Scientist: The site on this target, the ECF RNA polymerase sigma-E factor from Idiomarinaceae, mixes greasy side chains with charged ones on a mostly helical surface. How does a nanobody cover the former without stranding the latter away from water?

The target is: MFAPSDERLVKRALENNKQAWLQLVQRYEGLVFNYALRMSRSRDDALDLMQEVFVSLFRNLAGWRGDSSFKNWLMRIAYYRCIEHFRKRKEFADDYDVDQQASGSEWHDPEAVYSGQEDTQRLVAAMQQLSLEQRLVVELKFFQQLKLQEISEQIEVPLNTVKSRLYKAVDRLQEILEAV

The starting nanobody is: EVQLVESGGGLVQPGGSLRLSCAASGFYFLLYRMYWVRQAPGKGLEWVSEIDLYMGETKYPQSVRGRFTISRDNAKNTLYLQMNSLRPEDTAVYYCAKGLRPSPVAPSQVGLLVRGQGTLVTVSS

Here is the predicted structure of the unmutated complex.
């Protein structure tokens, strides 16, 4: 009748219950995919990042001890996969921008603009104009609703650096979104 | 187009409480500092409360401190004002107002903010 807790699903998944694992994935795939869309330049990149996150989750599931919510722990995996994903992409794409179609193909993928409201799509597109460091603090603060001190601990920078990055990022987003 | 729609006003006795709501649309609510301002009969606009977008820090003038609480729900694009221990001098039209750029607006300059139609609060025995 009621949906099982994350703790119960994790316990069953660790006991090789395939249905519990599928339920965990189904519960969180939307969250991880929307994160990946905000952090990536294309739907294909977002799908790759999401796959990397769930592969890493599968391999590391026993490492969640319940000290934090499962959601927060999972999104921490997503953070590290995001950093590694961009590190690899930057190294291979420095000489070529192979992720962009040079032919100027129309951007008609309906799922690339899925996130529902046009305003949400504009905000996500505006976030692509931020540096990775700025994008991360906006993501963690506004979409994952972490406190600034929690962000500071997660990305391992001083609290004042988090504040400065967030202030600059919000100022930049307001400029982009108010422009014609 | 920016739209701010206040609700929750009414008649209340001194010492009573009211909760005002403001439904926001037409802008990215989560990216803006938000305010409550009020206008008592025959008076100018008075700054009543401010809430930032970063840490949720709130500010109040001494006239309402300890009695009023501003809050925001970014998921619902809604601003709130909880008003407790109401006094007759709190009688006013209350407006929700959107901040401009990241910097806060000085209390004397709240009239420059985009605001809604207002909701009337009357505190009378």
């Amino acid at each position: 009748m009621f949906a099982p807790s994350d703790e119960r699903l994790v316990k069953r998944a660790l006991e090789n219950n395939k249905q519990a694992w599928l339920q965990l994935v189904q519960r969180y795939e939307g969250l991880v995919f929307n994160y990946a869309l905000r952090m990536s330049r294309s739907r294909d990149d977002a799908l790759d990042l999401m796959q990397e996150v769930f592969v890493s989750l599968f391999r590391n599931l026993a490492g969640w001890r319940g000290d934090s919510s499962f959601k927060n722990w999972l999104m921490r995996i997503a953070y590290y996969r995001c950093i590694e994903h961009f590190r690899k992409r930057k190294e291979f794409a420095d000489d070529y921008d192979v992720d962009q179609q040079a032919s100027g193909s129309e951007w008609h993928d309906p799922e690339a603009v899925y996130s529902g409201q046009e305003d949400t799509q504009r905000l996500v597109a505006a976030m692509q104009q931020l540096s990775l460091e700025q994008r991360l603090v906006v993501e963690l603060k506004f979409f994952q609703q972490l406190k600034l001190q929690e962000i500071s601990e997660q990305i391992e920078v001083p609290l004042n650096t988090v504040k400065s990055r967030l202030y600059k990022a919000v100022d930049r987003l307001q400029e982009i979104l108010e422009a014609v | 187009e920016v739209q701010l729609v206040e609700s929750g006003g009414g008649l209340v006795q001194p010492g009573g409480s009211l909760r005002l709501s403001c439904a926001a649309s037409g802008f990215y609510f989560l990216l803006y500092r938000m305010y409550w301002v009020r206008q008592a009969p025959g008076k100018g606009l008075e700054w009543v409360s401010e809430i930032d977008l970063y840490m949720g820090e709130t500010k109040y003038p001494q006239s309402v401190r300890g009695r009023f609480t501003i809050s925001r729900d970014n998921a619902k694009n809604t601003l709130y004002l909880q008003m407790n221990s109401l006094r007759p001098e709190d009688t006013a039209v209350y407006y929700c107002a959107k901040g401009l750029r990241p910097s806060p607006v000085a209390p004397s300059q709240v009239g420059l903010l985009v605001r809604g139609q207002g909701t009337l609060v009357t505190v009378s025995s």

Colleague: We can compare replacements round by round, each against the current lead, meaning the best design so far. Every structure and every effect on binding here is computed rather than measured. Numbering runs sequentially along each chain, with no antibody scheme.

Scientist: Does L100F, in the binder's CDR3, improve complementarity with the target?

Colleague: No, predicted binding worsens. L100 only grazes target Q174, and with phenylalanine the complex cannot be placed reliably, so the contacts offer no explanation. The starting design remains the lead.

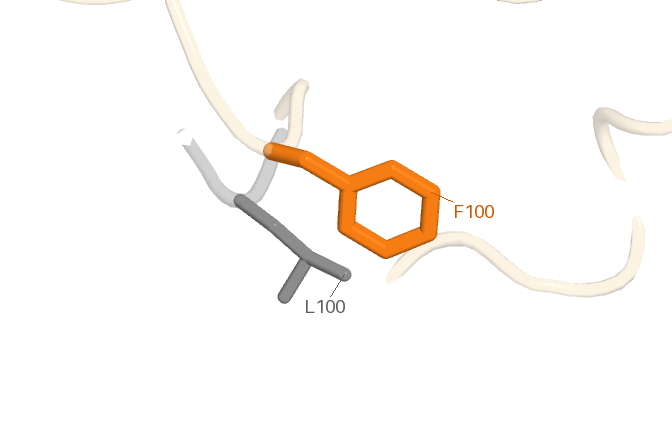
The binder's L100F, with the old side chain gray and the new one orange; target residues, blue in close-ups, are too distant to appear here. Throughout, dashed lines are the polar contacts of just the one model drawn; the discussion ignores those that don't recur across predictions.

Scientist: Would Y28V, in CDR1, help or hurt the interaction?

Colleague: It is predicted to help greatly. Y28 lies against target D119, L123 and L177, hydrogen bonding to R122 and the backbone of D119. Valine gives up those bonds but keeps the packing, and binder L30 now reaches target L123. A compact hydrophobic side chain probably lets the loop settle better against these leucines. V28 is carried forward.

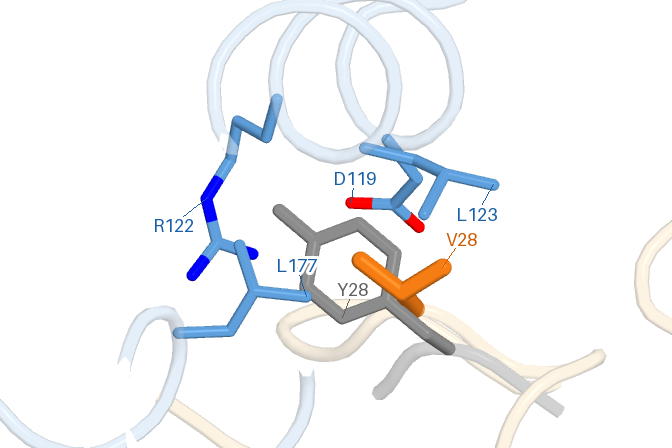
Y28V beside target D119, R122, L123 and L177.

Scientist: Does L100W cost us anything?

Colleague: No cost; predicted binding holds. The leucine now just brushes target E178, and tryptophan finds no lasting partner. Since this larger ring is tolerated, bulk alone cannot explain the phenylalanine result. We keep L100.

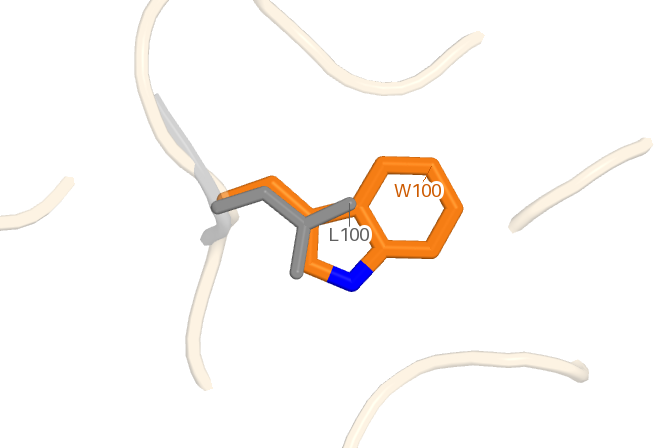
L100W, with no target residue near enough to show.

Scientist: How does the V28H variant compare with the current lead in predicted affinity?

Colleague: It falls short. Histidine keeps target L177 and adds E178, but leaves D119 and L123, and the binder shifts. New contacts appear, including a salt bridge from binder D52 to target K141, while binder L30 loses target L123 and binder Y54 loses target L166 and its hydrogen bond to K141. A polar ring seems a poor match for the leucine patch, and V28 stays.

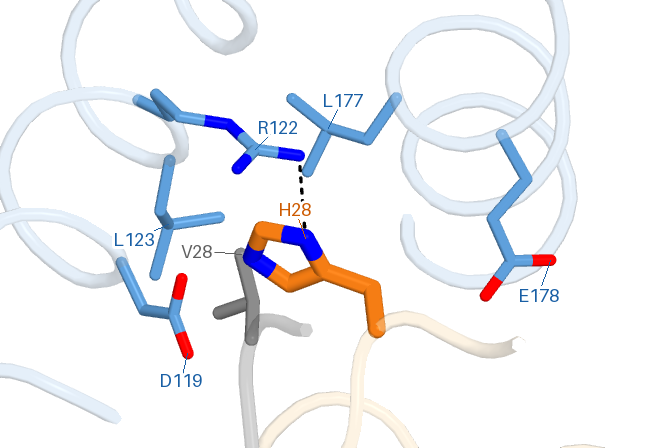
V28H with target D119, R122, L123, L177 and E178.

Scientist: Is P102K, in CDR3, an upgrade?

Colleague: Yes, a predicted upgrade. Proline rests on target Q174, whereas lysine holds no consistent contact, and binder R101 loses its salt bridge to target E178. Those changes do not explain the gain. A more flexible loop or extra positive charge near an acidic helix might contribute, but that is conjecture. K102 joins the current lead.

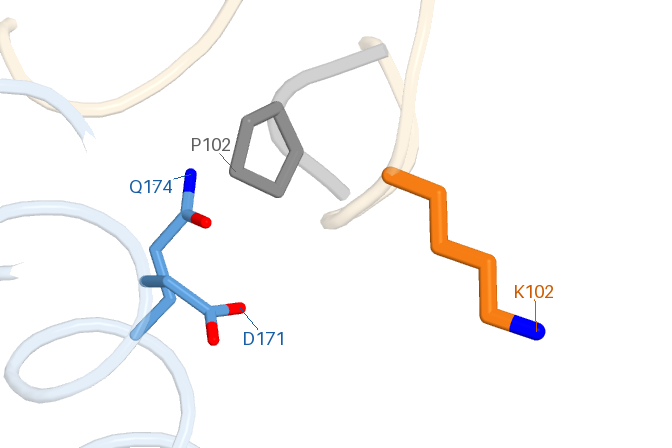
P102K near target D171 and Q174.

Scientist: Does G26K, in CDR1, improve the fit at the interface?

Colleague: No, computed binding is essentially unchanged. Glycine and lysine both merely skim target D119, so a nearby opposite charge does not guarantee a salt bridge. G26 is retained.

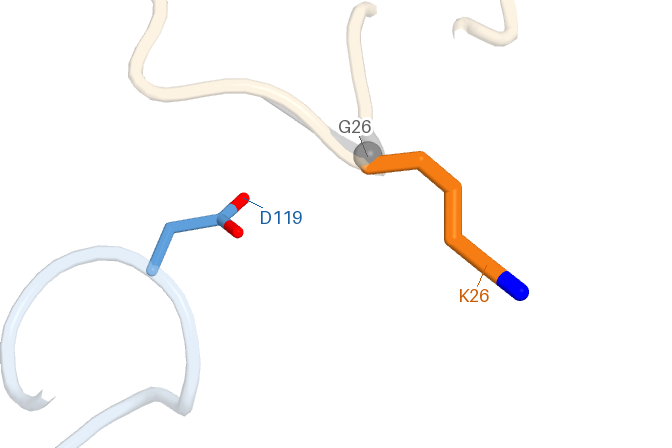
G26K alongside target D119.

Scientist: Would L31Y, in the same loop, help or hurt?

Colleague: It hurts badly in the prediction. L31 nestles against target V170, L173 and Q174, and its backbone hydrogen bonds to Q174. The tyrosine variant has no trustworthy binding arrangement. I infer that this snug, largely nonpolar spot cannot take a larger side chain with a polar tip. L31 stays.

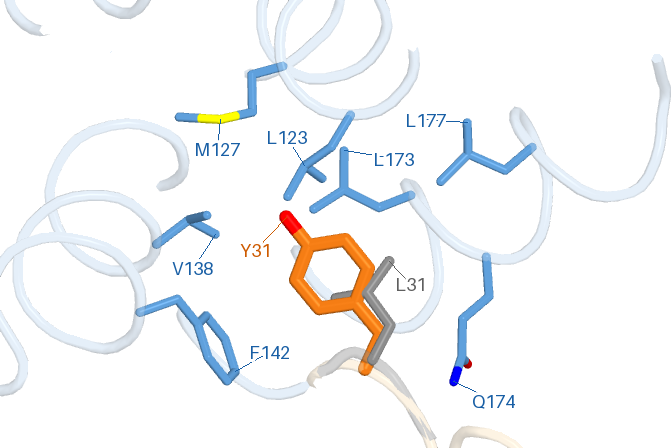
L31Y laid onto the earlier design's pose, among target residues including L123, F142, L173, Q174 and L177.

Scientist: Does V28F cost us anything?

Colleague: Yes, some predicted binding is lost. Phenylalanine keeps valine's contacts with target D119, L123 and L177 and adds R122, while binder M55 gains target K163. However, binder L30 and L31 lose their packing against target L123 and Q174, respectively. Tyrosine, histidine and phenylalanine all trail valine, which suggests that a ring here disturbs its neighbours, whatever its polarity. We keep V28.

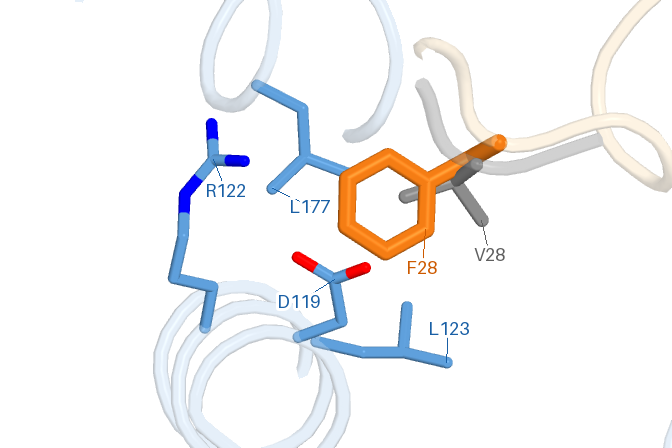
V28F with target D119, R122, L123 and L177.

Scientist: How does Y54M, in CDR2, compare with the current lead?

Colleague: Its modelled affinity falls short. Both residues lie against target L166, Y167 and V170 and make a backbone hydrogen bond to K141, so the partners alone do not explain it. A flat, rigid ring may cover that surface better than a flexible chain. Y54 remains.

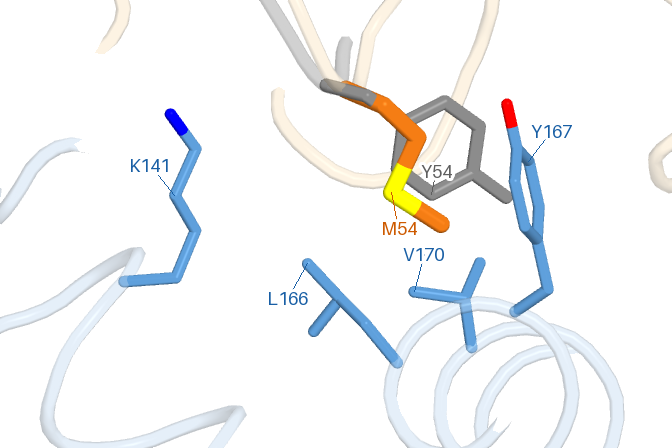
Y54M beside target K141, L166, Y167 and V170.

Scientist: Is L31R an upgrade?

Colleague: No, a large predicted downgrade. Where leucine sits against target V170, L173 and Q174, arginine leaves the binder's placement uncertain. Burying a charge among hydrocarbons is costly, and like tyrosine, arginine may simply be too big and polar here. The lead keeps L31.

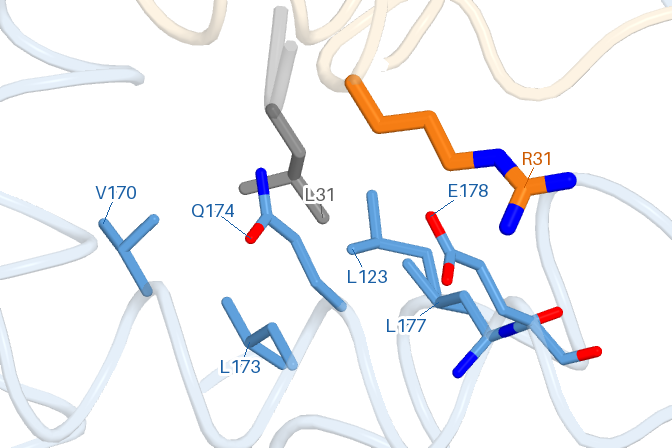
L31R among target L123, V170, L173, Q174, L177 and E178.

Scientist: Does L30P, in CDR1, improve complementarity?

Colleague: No, computed binding worsens. Leucine spans target L123 and F142, while proline reaches only F142. Binder L31 also trades target V170 for F142. Proline's shorter reach or its constraint on the backbone could be responsible. L30 stays.

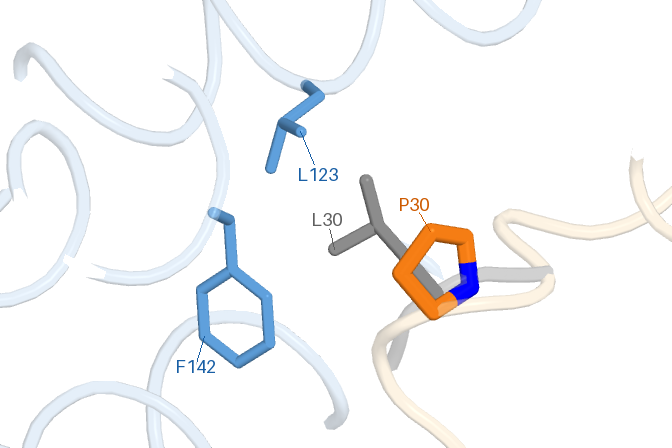
L30P with target L123 and F142.

Scientist: Would L53V, in CDR2, help or hurt?

Colleague: Neither, really, by the prediction. Leucine leans on target V170, and valine touches both V170 and F142. Either aliphatic side chain appears adequate, and the added contact brings no clear benefit. We keep L53.

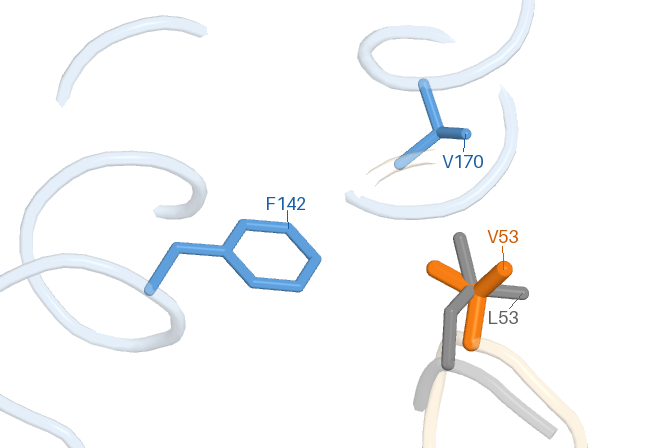
L53V near target F142 and V170.

Scientist: Does M55D, also in CDR2, cost us anything?

Colleague: No, it gains predicted binding. Methionine only rests against target L148. Aspartate keeps that contact, adds packing with K147, forms a salt bridge with K141 and hydrogen bonds to the backbone of L148. Elsewhere, binder V28 loses target D119, and binder L31 moves from target V170 to F142. A short carboxylate plausibly suits this spot, which offers both positive charge and a backbone donor. D55 enters the current lead.

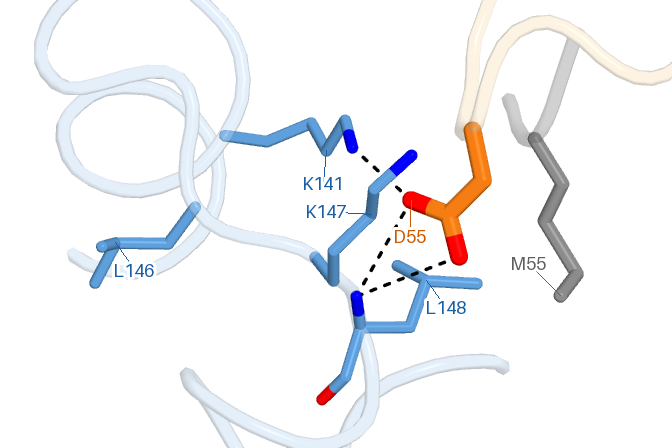
M55D beside target K141, L146, K147 and L148.

Scientist: How does Y32R, in CDR1, compare with that lead?

Colleague: It is predicted to bind less well. Tyrosine lies against target Q174 and hydrogen bonds to E178. Arginine keeps the packing, hydrogen bonds to Q174 and forms a salt bridge with E178. Binder K102 also pairs with target D171, and binder L31 regains target V170. The contacts look favorable and do not account for the loss; perhaps the new charge pairs fail to repay the cost of shedding water. Y32 stays.

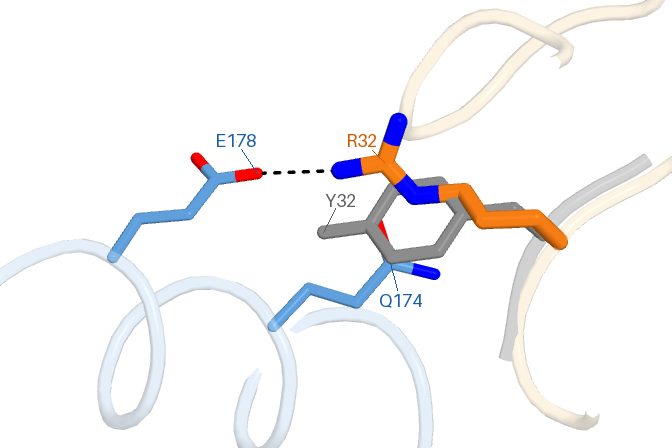
Y32R with target Q174 and E178.

Scientist: Is D55P an upgrade?

Colleague: No, a steep downgrade in computed binding. Aspartate's links to target K141, K147 and L148 vanish, and proline makes no stable contact in return. Binder Y54 now leans on target K141, but loses its backbone hydrogen bond there and its contact with V170. Proline probably both removes a polar anchor and distorts the loop. D55 is retained.

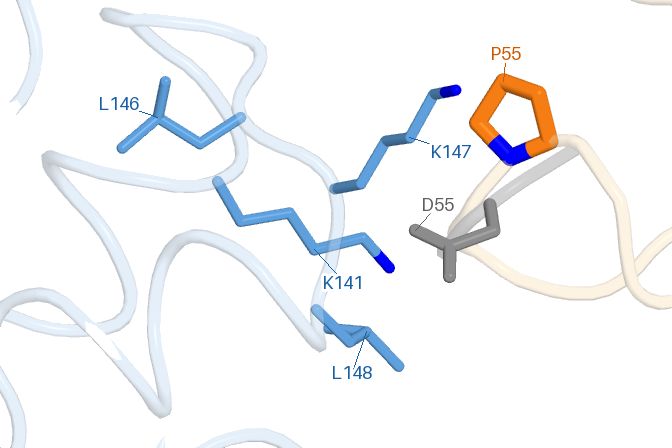
D55P near target K141, L146, K147 and L148.

Scientist: Does G26R improve complementarity?

Colleague: No, predicted binding stays about the same. Arginine, like glycine, scarcely meets target D119, although binder V28 regains its contact with that residue. Position 26 seems peripheral, and we keep glycine.

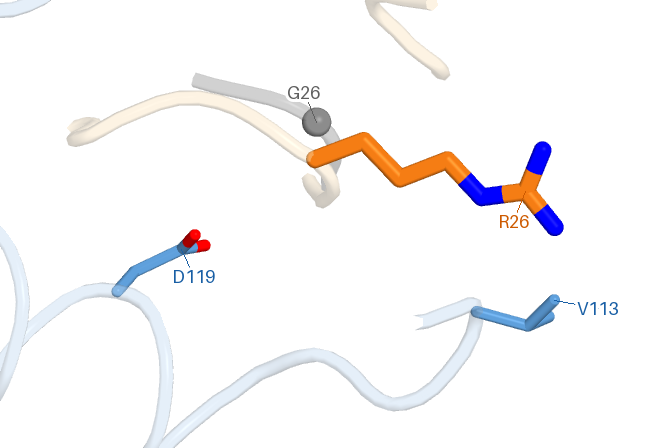
G26R alongside target V113 and D119.

Scientist: Would K102R help or hurt?

Colleague: Neither, in the model. In the current lead, lysine rests against target D171, and arginine turns that into a salt bridge without a clear gain. Either long, basic side chain seems to serve, and K102 stays.

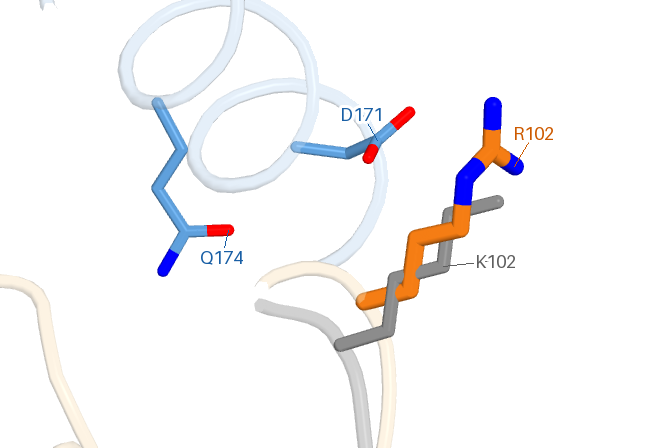
K102R with target D171 and Q174.

Scientist: Which design is best overall?

Colleague: The one carrying Y28V, M55D and P102K. It is predicted to bind far better than the start, and its interface is modelled with confidence.

Its sequence is: EVQLVESGGGLVQPGGSLRLSCAASGFVFLLYRMYWVRQAPGKGLEWVSEIDLYDGETKYPQSVRGRFTISRDNAKNTLYLQMNSLRPEDTAVYYCAKGLRKSPVAPSQVGLLVRGQGTLVTVSS

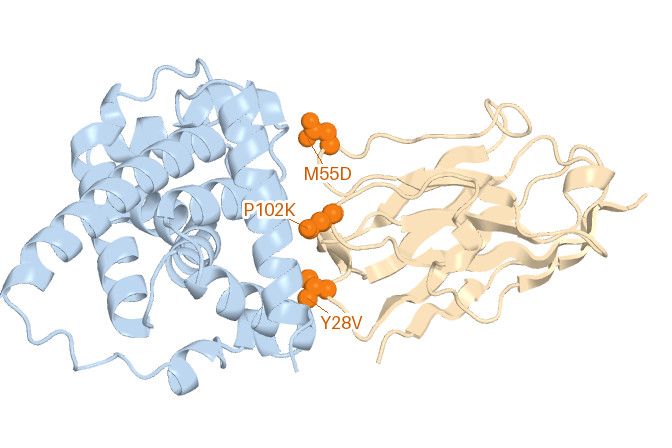
The whole final complex, with the target pale blue, the binder pale orange and the side chains that differ from the start as orange spheres.

Scientist: So what does this target want from a binder?

Colleague: The predictions favor aliphatic side chains in CDR1: a compact V28 against target L123 and L177, L30 spanning L123 and F142, and L31 against F142 and L173. They favor tyrosine over arginine at binder position 32, beside target Q174 and E178, and over methionine at 54, across target L166, Y167 and V170. Binder position 53 takes leucine or valine, while 55 does best with a short acid facing target K141 and the backbone of L148. In CDR3, basic residues at 101 and 102 sit by target D171, though the reason for the gain at 102 is uncertain.

They argue most strongly against large polar side chains at binder position 31 and proline at 55, and also against rings at 28, proline at 30 and phenylalanine at 100. Positive charge at 26 offers little. Preserve the close hydrophobic fit first, since extra hydrogen bonds and salt bridges do not by themselves ensure better predicted binding.